# Substitutions in an antibody Fv against a bacterial META domain-containing protein

The starting design is an antibody Fv modelled against the strands and loops of a bacterial META domain-containing protein. All structures and binding effects here are computed, not measured in a laboratory.

Starting design: VH: DVQLQESGPSLVKPSQTLSLTCSVTGDTGNGELWSWIRKFPGNRLEYMGYVSAGDFPRYNPSLKSRISITRDTSKNQYYLDLNSVTTEDTATYYCANYGFEYWGQGTLVTVSA VL: DIVLTQSPATLSVTPGNSVSLSCRASQSIDINLHWYQQKSHESPRLLIKYASVRLSGIPSRFSGSGSGTDFTLSINSVETEDFGMYFCQQQDLYGSTFGGGTKLEIK

Target: MKKSLILLSVLAFFGCANTNNVEVAKEVKKLENKEYKISKIIVKDTNKEYSNSSNWSLIIEDNKLGMFVGCNRIFSAIKQENNNIYYENPASTKMMCPNQVMEVENAVASSLTSMQIIENGLENDKVKIIFE

Predicted structure:
């Protein structure tokens, strides 16, 4: 049986079929309809890393996103395609908050065009958002 | 200046839907959130939820199955619907803006047979 | 979910004396805590935002302090108009969470 050869390919770690079958199945990354707690935000322009100290989170409900990173509520309609999130008409509340809080929020708010969905977060050329 | 006014019934029977209106006057802008809060007879405050531009509502998880908050931007009005009320829903109901700088006067709703 | 615990539940004071009201968060909220006063038959009034920033028009006898999980509202030389309920509050994705309140009453 040709399939017995596959079962004995343990020698290459998973030695099944061959090493080119180690190529990951093409993974379509999508965020689920749930709340994601945010652990860190990296602002790429300044190389500053901000750790969550004020109950930061992001929620997906169907084609809508809500986010809180310390001050204002940020919300947008979204589309998820080709391992990316695209923001459609993002908006936020307009409360004035202390500078250190606004610094993180302003960086995130200025980056709401599109982000790549990565293993543990969202990323584009301006910010990296890391989930818990 | 921004002013808020709650209106609706003062008495609702158990199992019915409580429906309230918040009327907003003054310049509020497009990005404002309008919230519903209630105060129980023991002076405990409970945040109920909000609705935003684009009709993106968010509800207190404890109320999620019973609550609906909607708006009519042409009337600058915001609506609370709370389904299947019980006597435990007796409270003074307030609307407020996101920053809670502006509050309505509150309306007492009694749920009683 | 964030829980805010206020203590004491009731605080009796003679006008002219000073008091401190406590609010404790179940996890760190940095400085994202706000204080409200509510007198009988009135709507809540925002006093302090972001732990220590007093709003315009609020008397200087009110002050706030703290960060992380432990927060304090102080009232120096309590006046008769200060009696009423005091609430702490924080904001999150679902809107807001209020503490259970402290009743400030005349001794």
């Amino acid at each position: 049986m040709k399939k017995s050869l596959i079962l004995l390919s343990v020698l290459a770690f998973f030695g099944c079929a061959n090493t080119n079958n180690v190529e990951v199945a093409k993974e379509v990354k999508k965020l689920e309809n749930k709340e994601y707690k945010i652990s860190k935000i990296i602002v790429k322009d300044t190389n500053k890393e901000y750790s969550n100290s004020s109950n930061w989170s992001l929620i997906i409900e169907d084609n809508k996103l809500g986010m809180f990173v310390g001050c204002n509520r940020i919300f947008s309609a979204i589309k998820q395609e080709n391992n990316n999130i695209y923001y459609e008409n993002p908006a936020s509340t307009k409360m004035m908050c202390p500078n250190q809080v606004m610094e993180v929020e302003n960086a995130v708010a200025s980056s709401l065009t599109s982000m790549q969905i990565i293993e543990n977060g969202l990323e584009n050329d301006k910010v990296k958002i890391i989930f818990e | 200046d921004v002013q808020l006014q709650e209106s609706g019934p003062s008495l609702v029977k158990p199992s019915q839907t409580l429906s309230l209106t918040c009327s907003v006057t003054g310049d509020t802008g497009n990005g404002e959130l309008w919230s519903w809060i209630r105060k129980f007879p023991g002076n405990r405050l409970e945040y109920m939820g909000y609705v935003s531009a684009g009709d993106f509502p968010r509800y207190n998880p404890s109320l999620k199955s019973r609550i609906s908050i909607t708006r009519d931007t042409s009337k600058n009005q915001y609506y609370l619907d709370l389904n299947s009320v019980t006597t435990e829903d007796t409270a003074t109901y307030y609307c407020a803006n996101y920053g809670f700088e502006y509050w309505g006067q509150g309306t007492l709703v009694t749920v009683s047979a | 979910d964030i829980v805010l615990t206020q203590s004491p539940a009731t605080l009796s004071v003679t006008p002219g004396n000073s008091v401190s009201l406590s609010c404790r968060a179940s996890q760190s909220i940095d400085i994202n805590l706000h204080w409200y006063q509510q007198k009988s038959h009135e709507s809540p009034r925002l006093l302090i935002k972001y732990a220590s920033v007093r709003l315009s028009g609020i008397p200087s006898r009110f002050s706030g302090s703290g960060s992380g999980t432990d927060f304090t509202l102080s009232i120096n030389s309590v006046e008769t108009e200060d009696f009423g309920m005091y609430f702490c509050q924080q904001q999150d994705l679902y809107g807001s969470t209020f503490g259970g309140g402290t009743k400030l009453e005349i001794k």

Numbering is sequential along each chain rather than by an antibody scheme. Binder residues carry VH or VL, and unprefixed residues belong to the target.

Target R73 sits between the chains, hydrogen bonding to VH Y50, VH Y98 and the CDR-L3 backbone. CDR-H2 covers F75 and K64, while VL L93 rests against E35, I59, G66 and M67. Further out, CDR-L1 meets S53, and VL Y50 lies over M95, C97 and P98. Each candidate is built from and compared with the baseline, the best design so far.

## VL D to T at position 92

Threonine at VL 92 is predicted to impair binding and is dropped. The CDR-L3 aspartate touches N55 and hydrogen bonds to R73 through its backbone. The candidate cannot be placed reliably on the target, so its contacts offer no explanation.

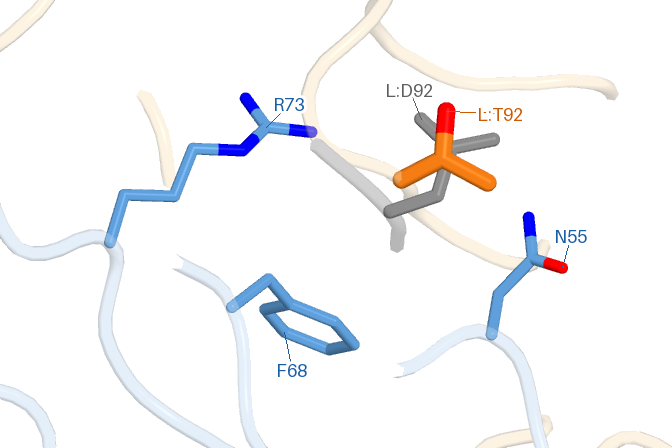
VL D to T at position 92 near N55, F68 and R73, with the old side chain gray, the new one orange and target residues blue. Throughout, dashed lines are the polar contacts of just the one model drawn; some don't hold up in repeat predictions, and the text doesn't count them.

## VL D to L at position 30 and Y to A at position 94

With VL L30 and VL A94, the candidate is predicted to bind worse, so the baseline stays. The CDR-L1 leucine still touches S53 but loses the backbone hydrogen bond. The CDR-L3 alanine gives up tyrosine's hydrogen bond and packing with E35 and only grazes R73. Either loss could contribute.

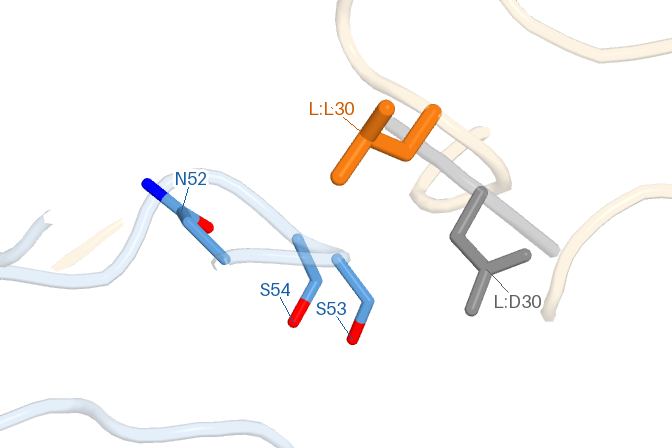
VL D to L at position 30 beside N52, S53 and S54.

## VH G to D at position 29; VL Y to R at position 94

Combining VH D29 and VL R94 is computed to be favorable, and both are carried forward. Arginine replaces the hydrogen bond to E35 with a salt bridge, while VH 29 in CDR-H1 has no steady contact before or after. Charge pairing is a plausible cause, though neither substitution is tested alone.

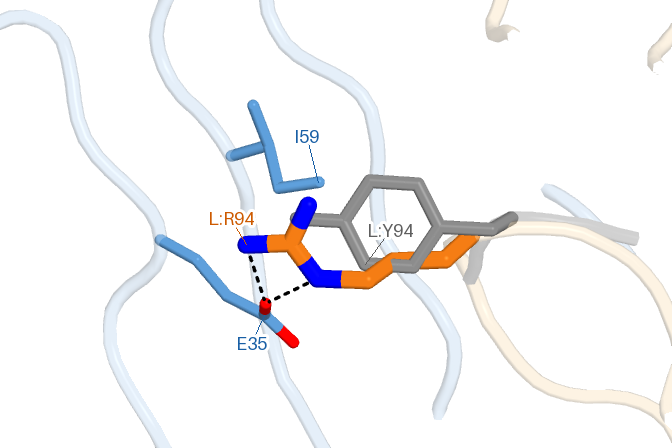
VL Y to R at position 94 near E35 and I59.

## VL N to G at position 32 and R to P at position 94

VL G32 with VL P94 leaves predicted binding about the same, and neither is kept. Glycine removes faint CDR-L1 contacts with S54, F68 and G70, and proline removes the E35 salt bridge. New packing by VH F56 on I59 and E61 may compensate, or the bridge may be dispensable.

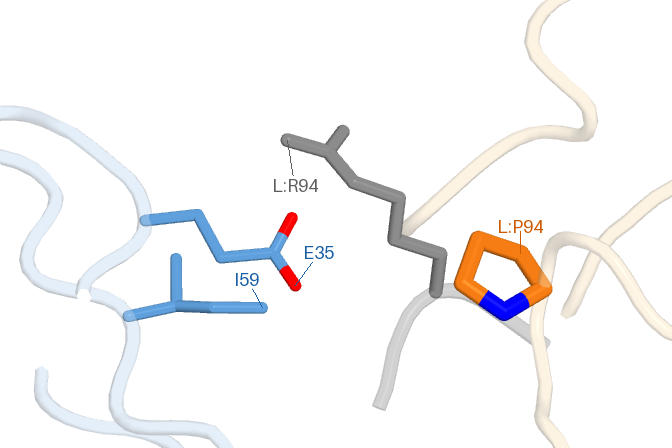
VL R to P at position 94 near E35 and I59.

## VH Y to H at position 98

Histidine at VH 98 is predicted to improve binding and joins the baseline. The CDR-H3 tyrosine hydrogen bonds to the C71 backbone and contacts N72, R73, T93 and M95. Histidine instead lies against T93, K94 and M95. Its smaller ring may let neighboring loops settle, since VH Y50 gains contact with F75 and VH F56 with I59.

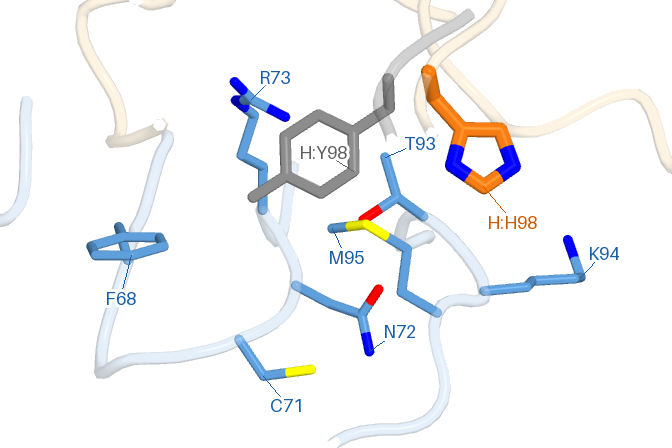
VH Y to H at position 98 among C71, R73, T93, K94 and M95.

## VH Y to F at position 50 and H to L at position 98

The predicted effect of VH F50 with VH L98 is strongly negative, and both are discarded. In CDR-H2, phenylalanine keeps F75 and adds R73. Leucine keeps T93 but trades K94 and M95 for R73. Both remove polar groups near a charged arginine, which may leave it poorly accommodated.

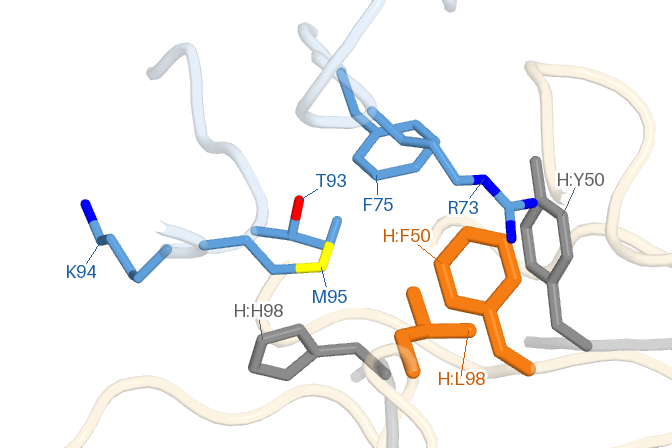
VH Y to F at position 50 and H to L at position 98 near R73, F75, T93 and M95.

## VH D to Y at position 29; VL D to N at position 30 and Y to R at position 50

These three substitutions are computed to be unfavorable, so the baseline stands. VH 29 touches K94 either way, and VL N30 preserves hydrogen bonding to S53. In CDR-L2, VL R50 bonds to the M96 backbone but loses tyrosine's packing on P98, a surface that may suit a ring better.

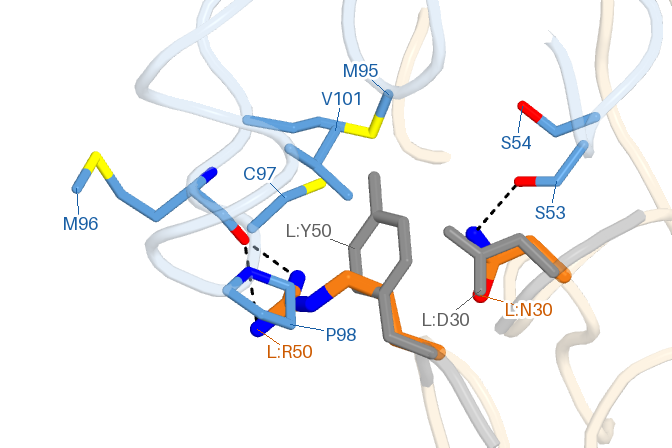
VL D to N at position 30 and Y to R at position 50 with S53, M96, C97 and P98.

## VH S to N at position 52; VL L to A at position 93

The candidate carrying VH N52 and VL A93 is predicted to bind worse and is set aside. The CDR-H2 asparagine touches F75, as serine does. Alanine retains I59 but loses leucine's contacts with L58, G66 and M67, probably leaving that patch underfilled.

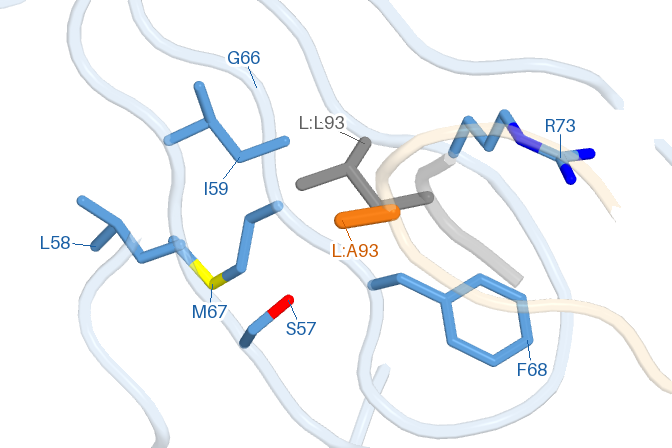
VL L to A at position 93 against L58, I59, G66 and M67.

## VH L to N at position 33 and G to S at position 99; VL I to L at position 29

Together these substitutions are predicted to improve binding, giving a new baseline. In CDR-H1, VH N33 turns nonpolar contact with R73 into a hydrogen bond, plausibly a better match for arginine. VH S99 rests on M95, which glycine only brushes, and VH H98 gains hydrogen bonds to R73 and the C71 backbone. A salt bridge also forms between VH D29 and K94. These gains may outweigh the backbone bond to S53 lost at VL 29.

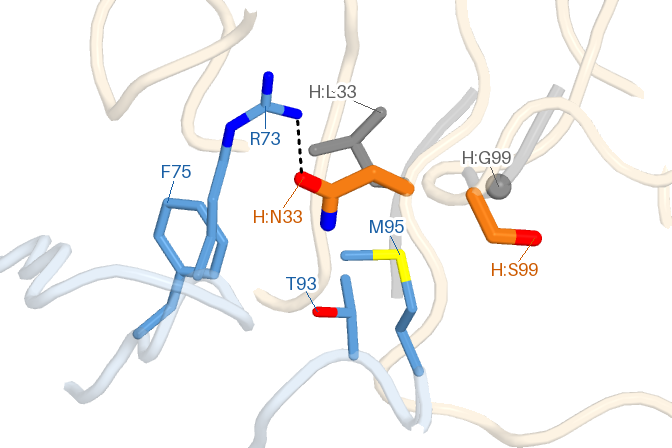
VH L to N at position 33 and G to S at position 99 near R73, F75, T93 and M95.

## VH S to E at position 52

Glutamate at VH 52 is computed to be highly unfavorable, so serine stays. Both touch F75, but with glutamate, VH N33 and VH Y50 lose that ring and VH F56 loses I59. The longer, charged side chain probably disrupts the surrounding packing.

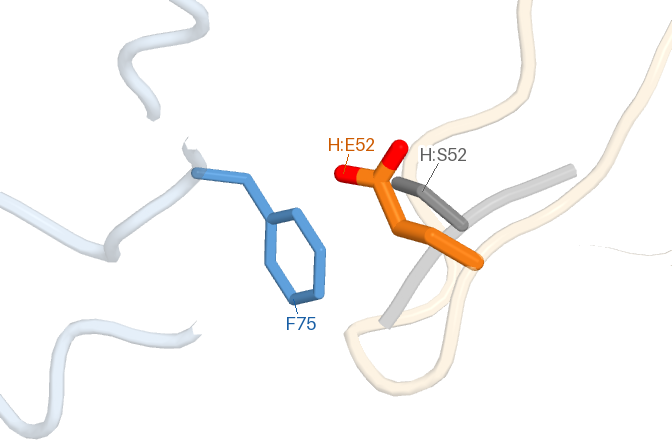
VH S to E at position 52 beside F75.

## VH G to L at position 54; VL V to W at position 53

VH L54 with VL W53 has a positive predicted effect, and both are kept. The CDR-H2 leucine retains glycine's backbone bond to K64 and adds packing on F75 and S76. In CDR-L2, tryptophan covers M96, C97 and P98, whereas valine scarcely reaches P98. Either or both may help by burying more surface.

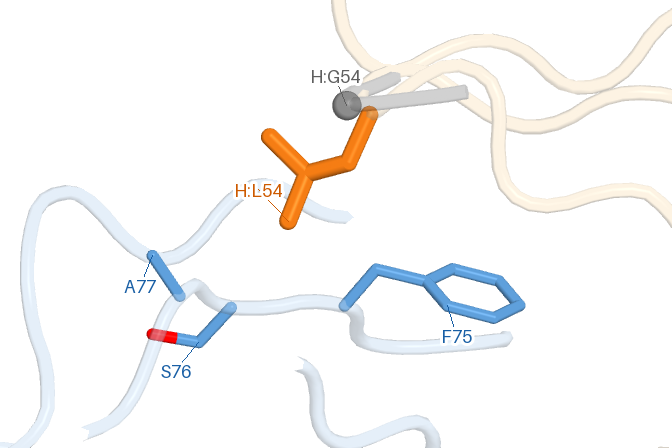
VH G to L at position 54 near F75, S76 and A77.

## VL L to Q at position 29 and L to I at position 93

Predicted binding is essentially unchanged with VL Q29 and VL I93, so the baseline remains. Glutamine hydrogen bonds to N55, where leucine only skims S53 and S54. Isoleucine loses S57 and L58 but keeps I59, G66, M67, F68, R73 and F75, suggesting that similar hydrophobic bulk suffices.

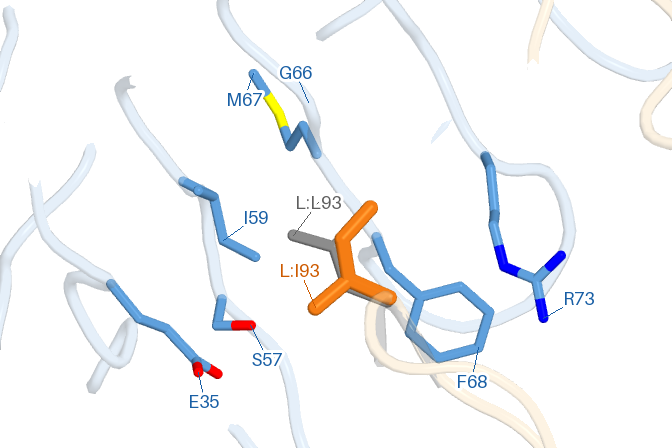
VL L to I at position 93 among S57, I59, M67 and F68.

## VL D to Y at position 92

Tyrosine at VL 92 is predicted to impair binding severely and is discarded. The baseline aspartate hydrogen bonds to N55, touches F68 and holds R73 through its backbone. A large ring may not fit here, but without a dependable pose that remains a guess.

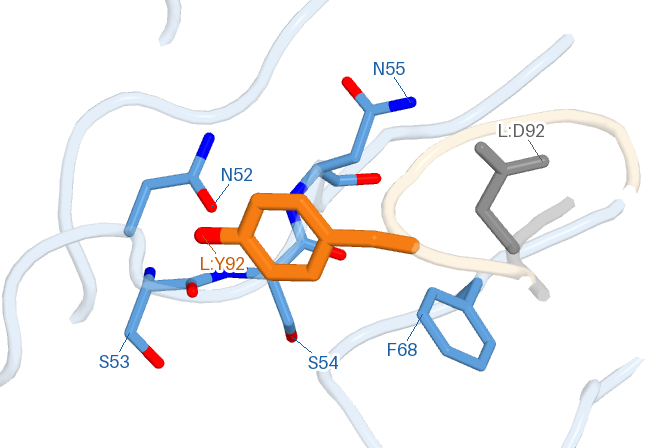
VL D to Y at position 92, overlaid on the baseline's pose near S54, N55 and F68.

## VH S to Y at position 52; VL L to D at position 93

With VH Y52 and VL D93, the candidate is predicted to bind far worse and is dropped. Tyrosine reaches beyond F75 to G66 and R73, while VH N33 loses its bond to R73. Aspartate keeps only I59 and F68 from leucine's patch and brings a negative charge close to E35. Crowding and repulsion could both contribute.

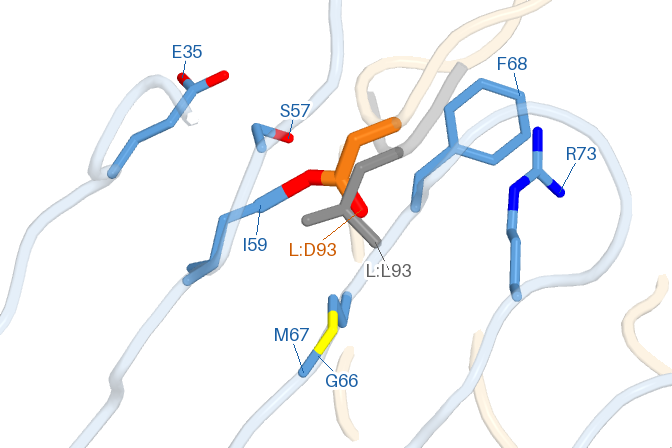
VL L to D at position 93 near E35, I59 and F68.

## VH F to W at position 56; VL D to N at position 92

VH W56 with VL N92 is computed to be roughly neutral, leaving the baseline in place. Tryptophan keeps phenylalanine's contacts, adding L65 and a hydrogen bond to E61. Asparagine loses N55 but retains F68 and the backbone bond to R73. The changes may each be tolerated or may cancel out.

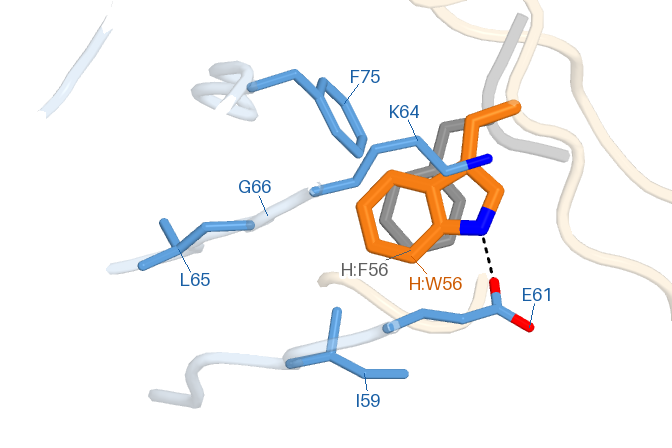
VH F to W at position 56 among I59, E61, K64, L65 and F75.

## VH R to L at position 58; VL L to G at position 93

The predicted effect of VH L58 with VL G93 is negative, and neither is kept. In CDR-H2, leucine exchanges a salt bridge with E35 for packing on I59. Glycine leaves only glancing contacts with S57, I59, F68 and R73. Lost charge pairing and lost bulk are both plausible causes.

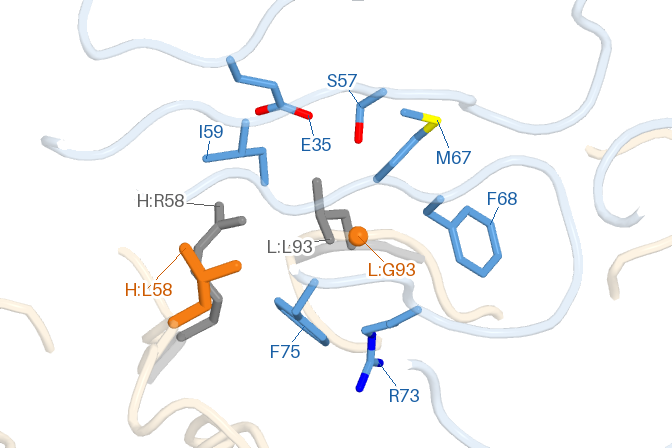
VH R to L at position 58 and VL L to G at position 93 near E35, I59 and F68.

## VH N to D at position 33 and L to Y at position 54; VL L to P at position 93

This combination is computed to be strongly unfavorable, so the baseline holds. VH D33 forms a salt bridge with R73, and VH Y54 adds contact with A77 and hydrogen bonds to the E88 and N89 backbone. VL P93, however, retains only S57 and F68. Lost packing and proline's constraint on CDR-L3 may outweigh the additions, though no substitution is isolated.

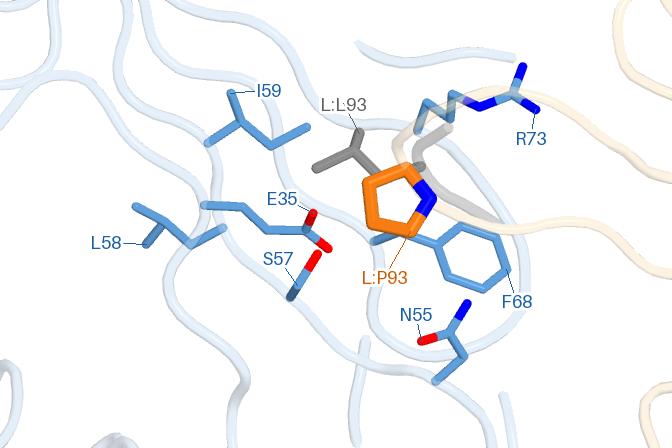
VL L to P at position 93 near S57, I59, F68 and R73.

## What the predictions favor against this target

The best design is predicted to bind far better than the start. It carries D29, N33, L54, H98 and S99 in VH, and L29, W53 and R94 in VL.

Final design: VH: DVQLQESGPSLVKPSQTLSLTCSVTGDTDNGENWSWIRKFPGNRLEYMGYVSALDFPRYNPSLKSRISITRDTSKNQYYLDLNSVTTEDTATYYCANHSFEYWGQGTLVTVSA VL: DIVLTQSPATLSVTPGNSVSLSCRASQSLDINLHWYQQKSHESPRLLIKYASWRLSGIPSRFSGSGSGTDFTLSINSVETEDFGMYFCQQQDLRGSTFGGGTKLEIK

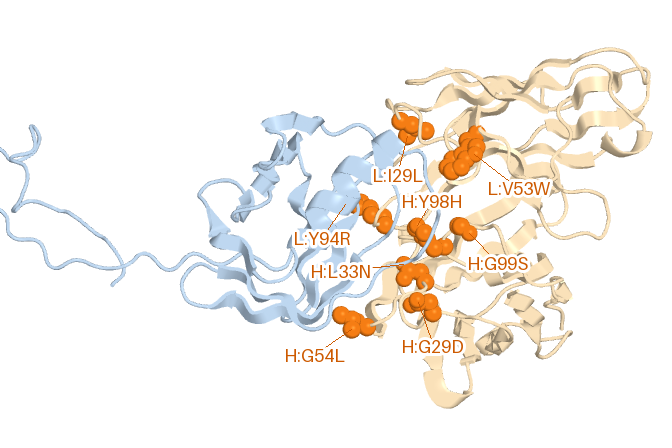
The final complex, with the target pale blue, the binder pale orange and side chains that differ from the start as orange spheres.

At the center, the predictions favor hydrogen-bonding partners for R73: VH N33, VH H98 and the CDR-L3 backbone. Histidine over tyrosine at VH 98 is the only gain shown by a lone substitution, so the other gains belong to combinations.

Around that center, they favor hydrophobic cover: leucine or isoleucine at VL 93 for the I59, M67 and F68 patch, VH L54 and an aromatic VH 56 around F75, and rings at VL 50 and VL 53 over C97 and P98. Complementary charges face E35 and K94, although the VL R94 salt bridge does not appear essential.

The predictions favor keeping serine at VH 52 and aspartate, or possibly asparagine, at VL 92. They disfavor glutamate at VH 52, threonine or tyrosine at VL 92, and removing the polar groups of VH 50 and VH 98 together. Every candidate with a tiny, acidic or proline residue at VL 93 is also predicted to bind worse, though each carries other substitutions too.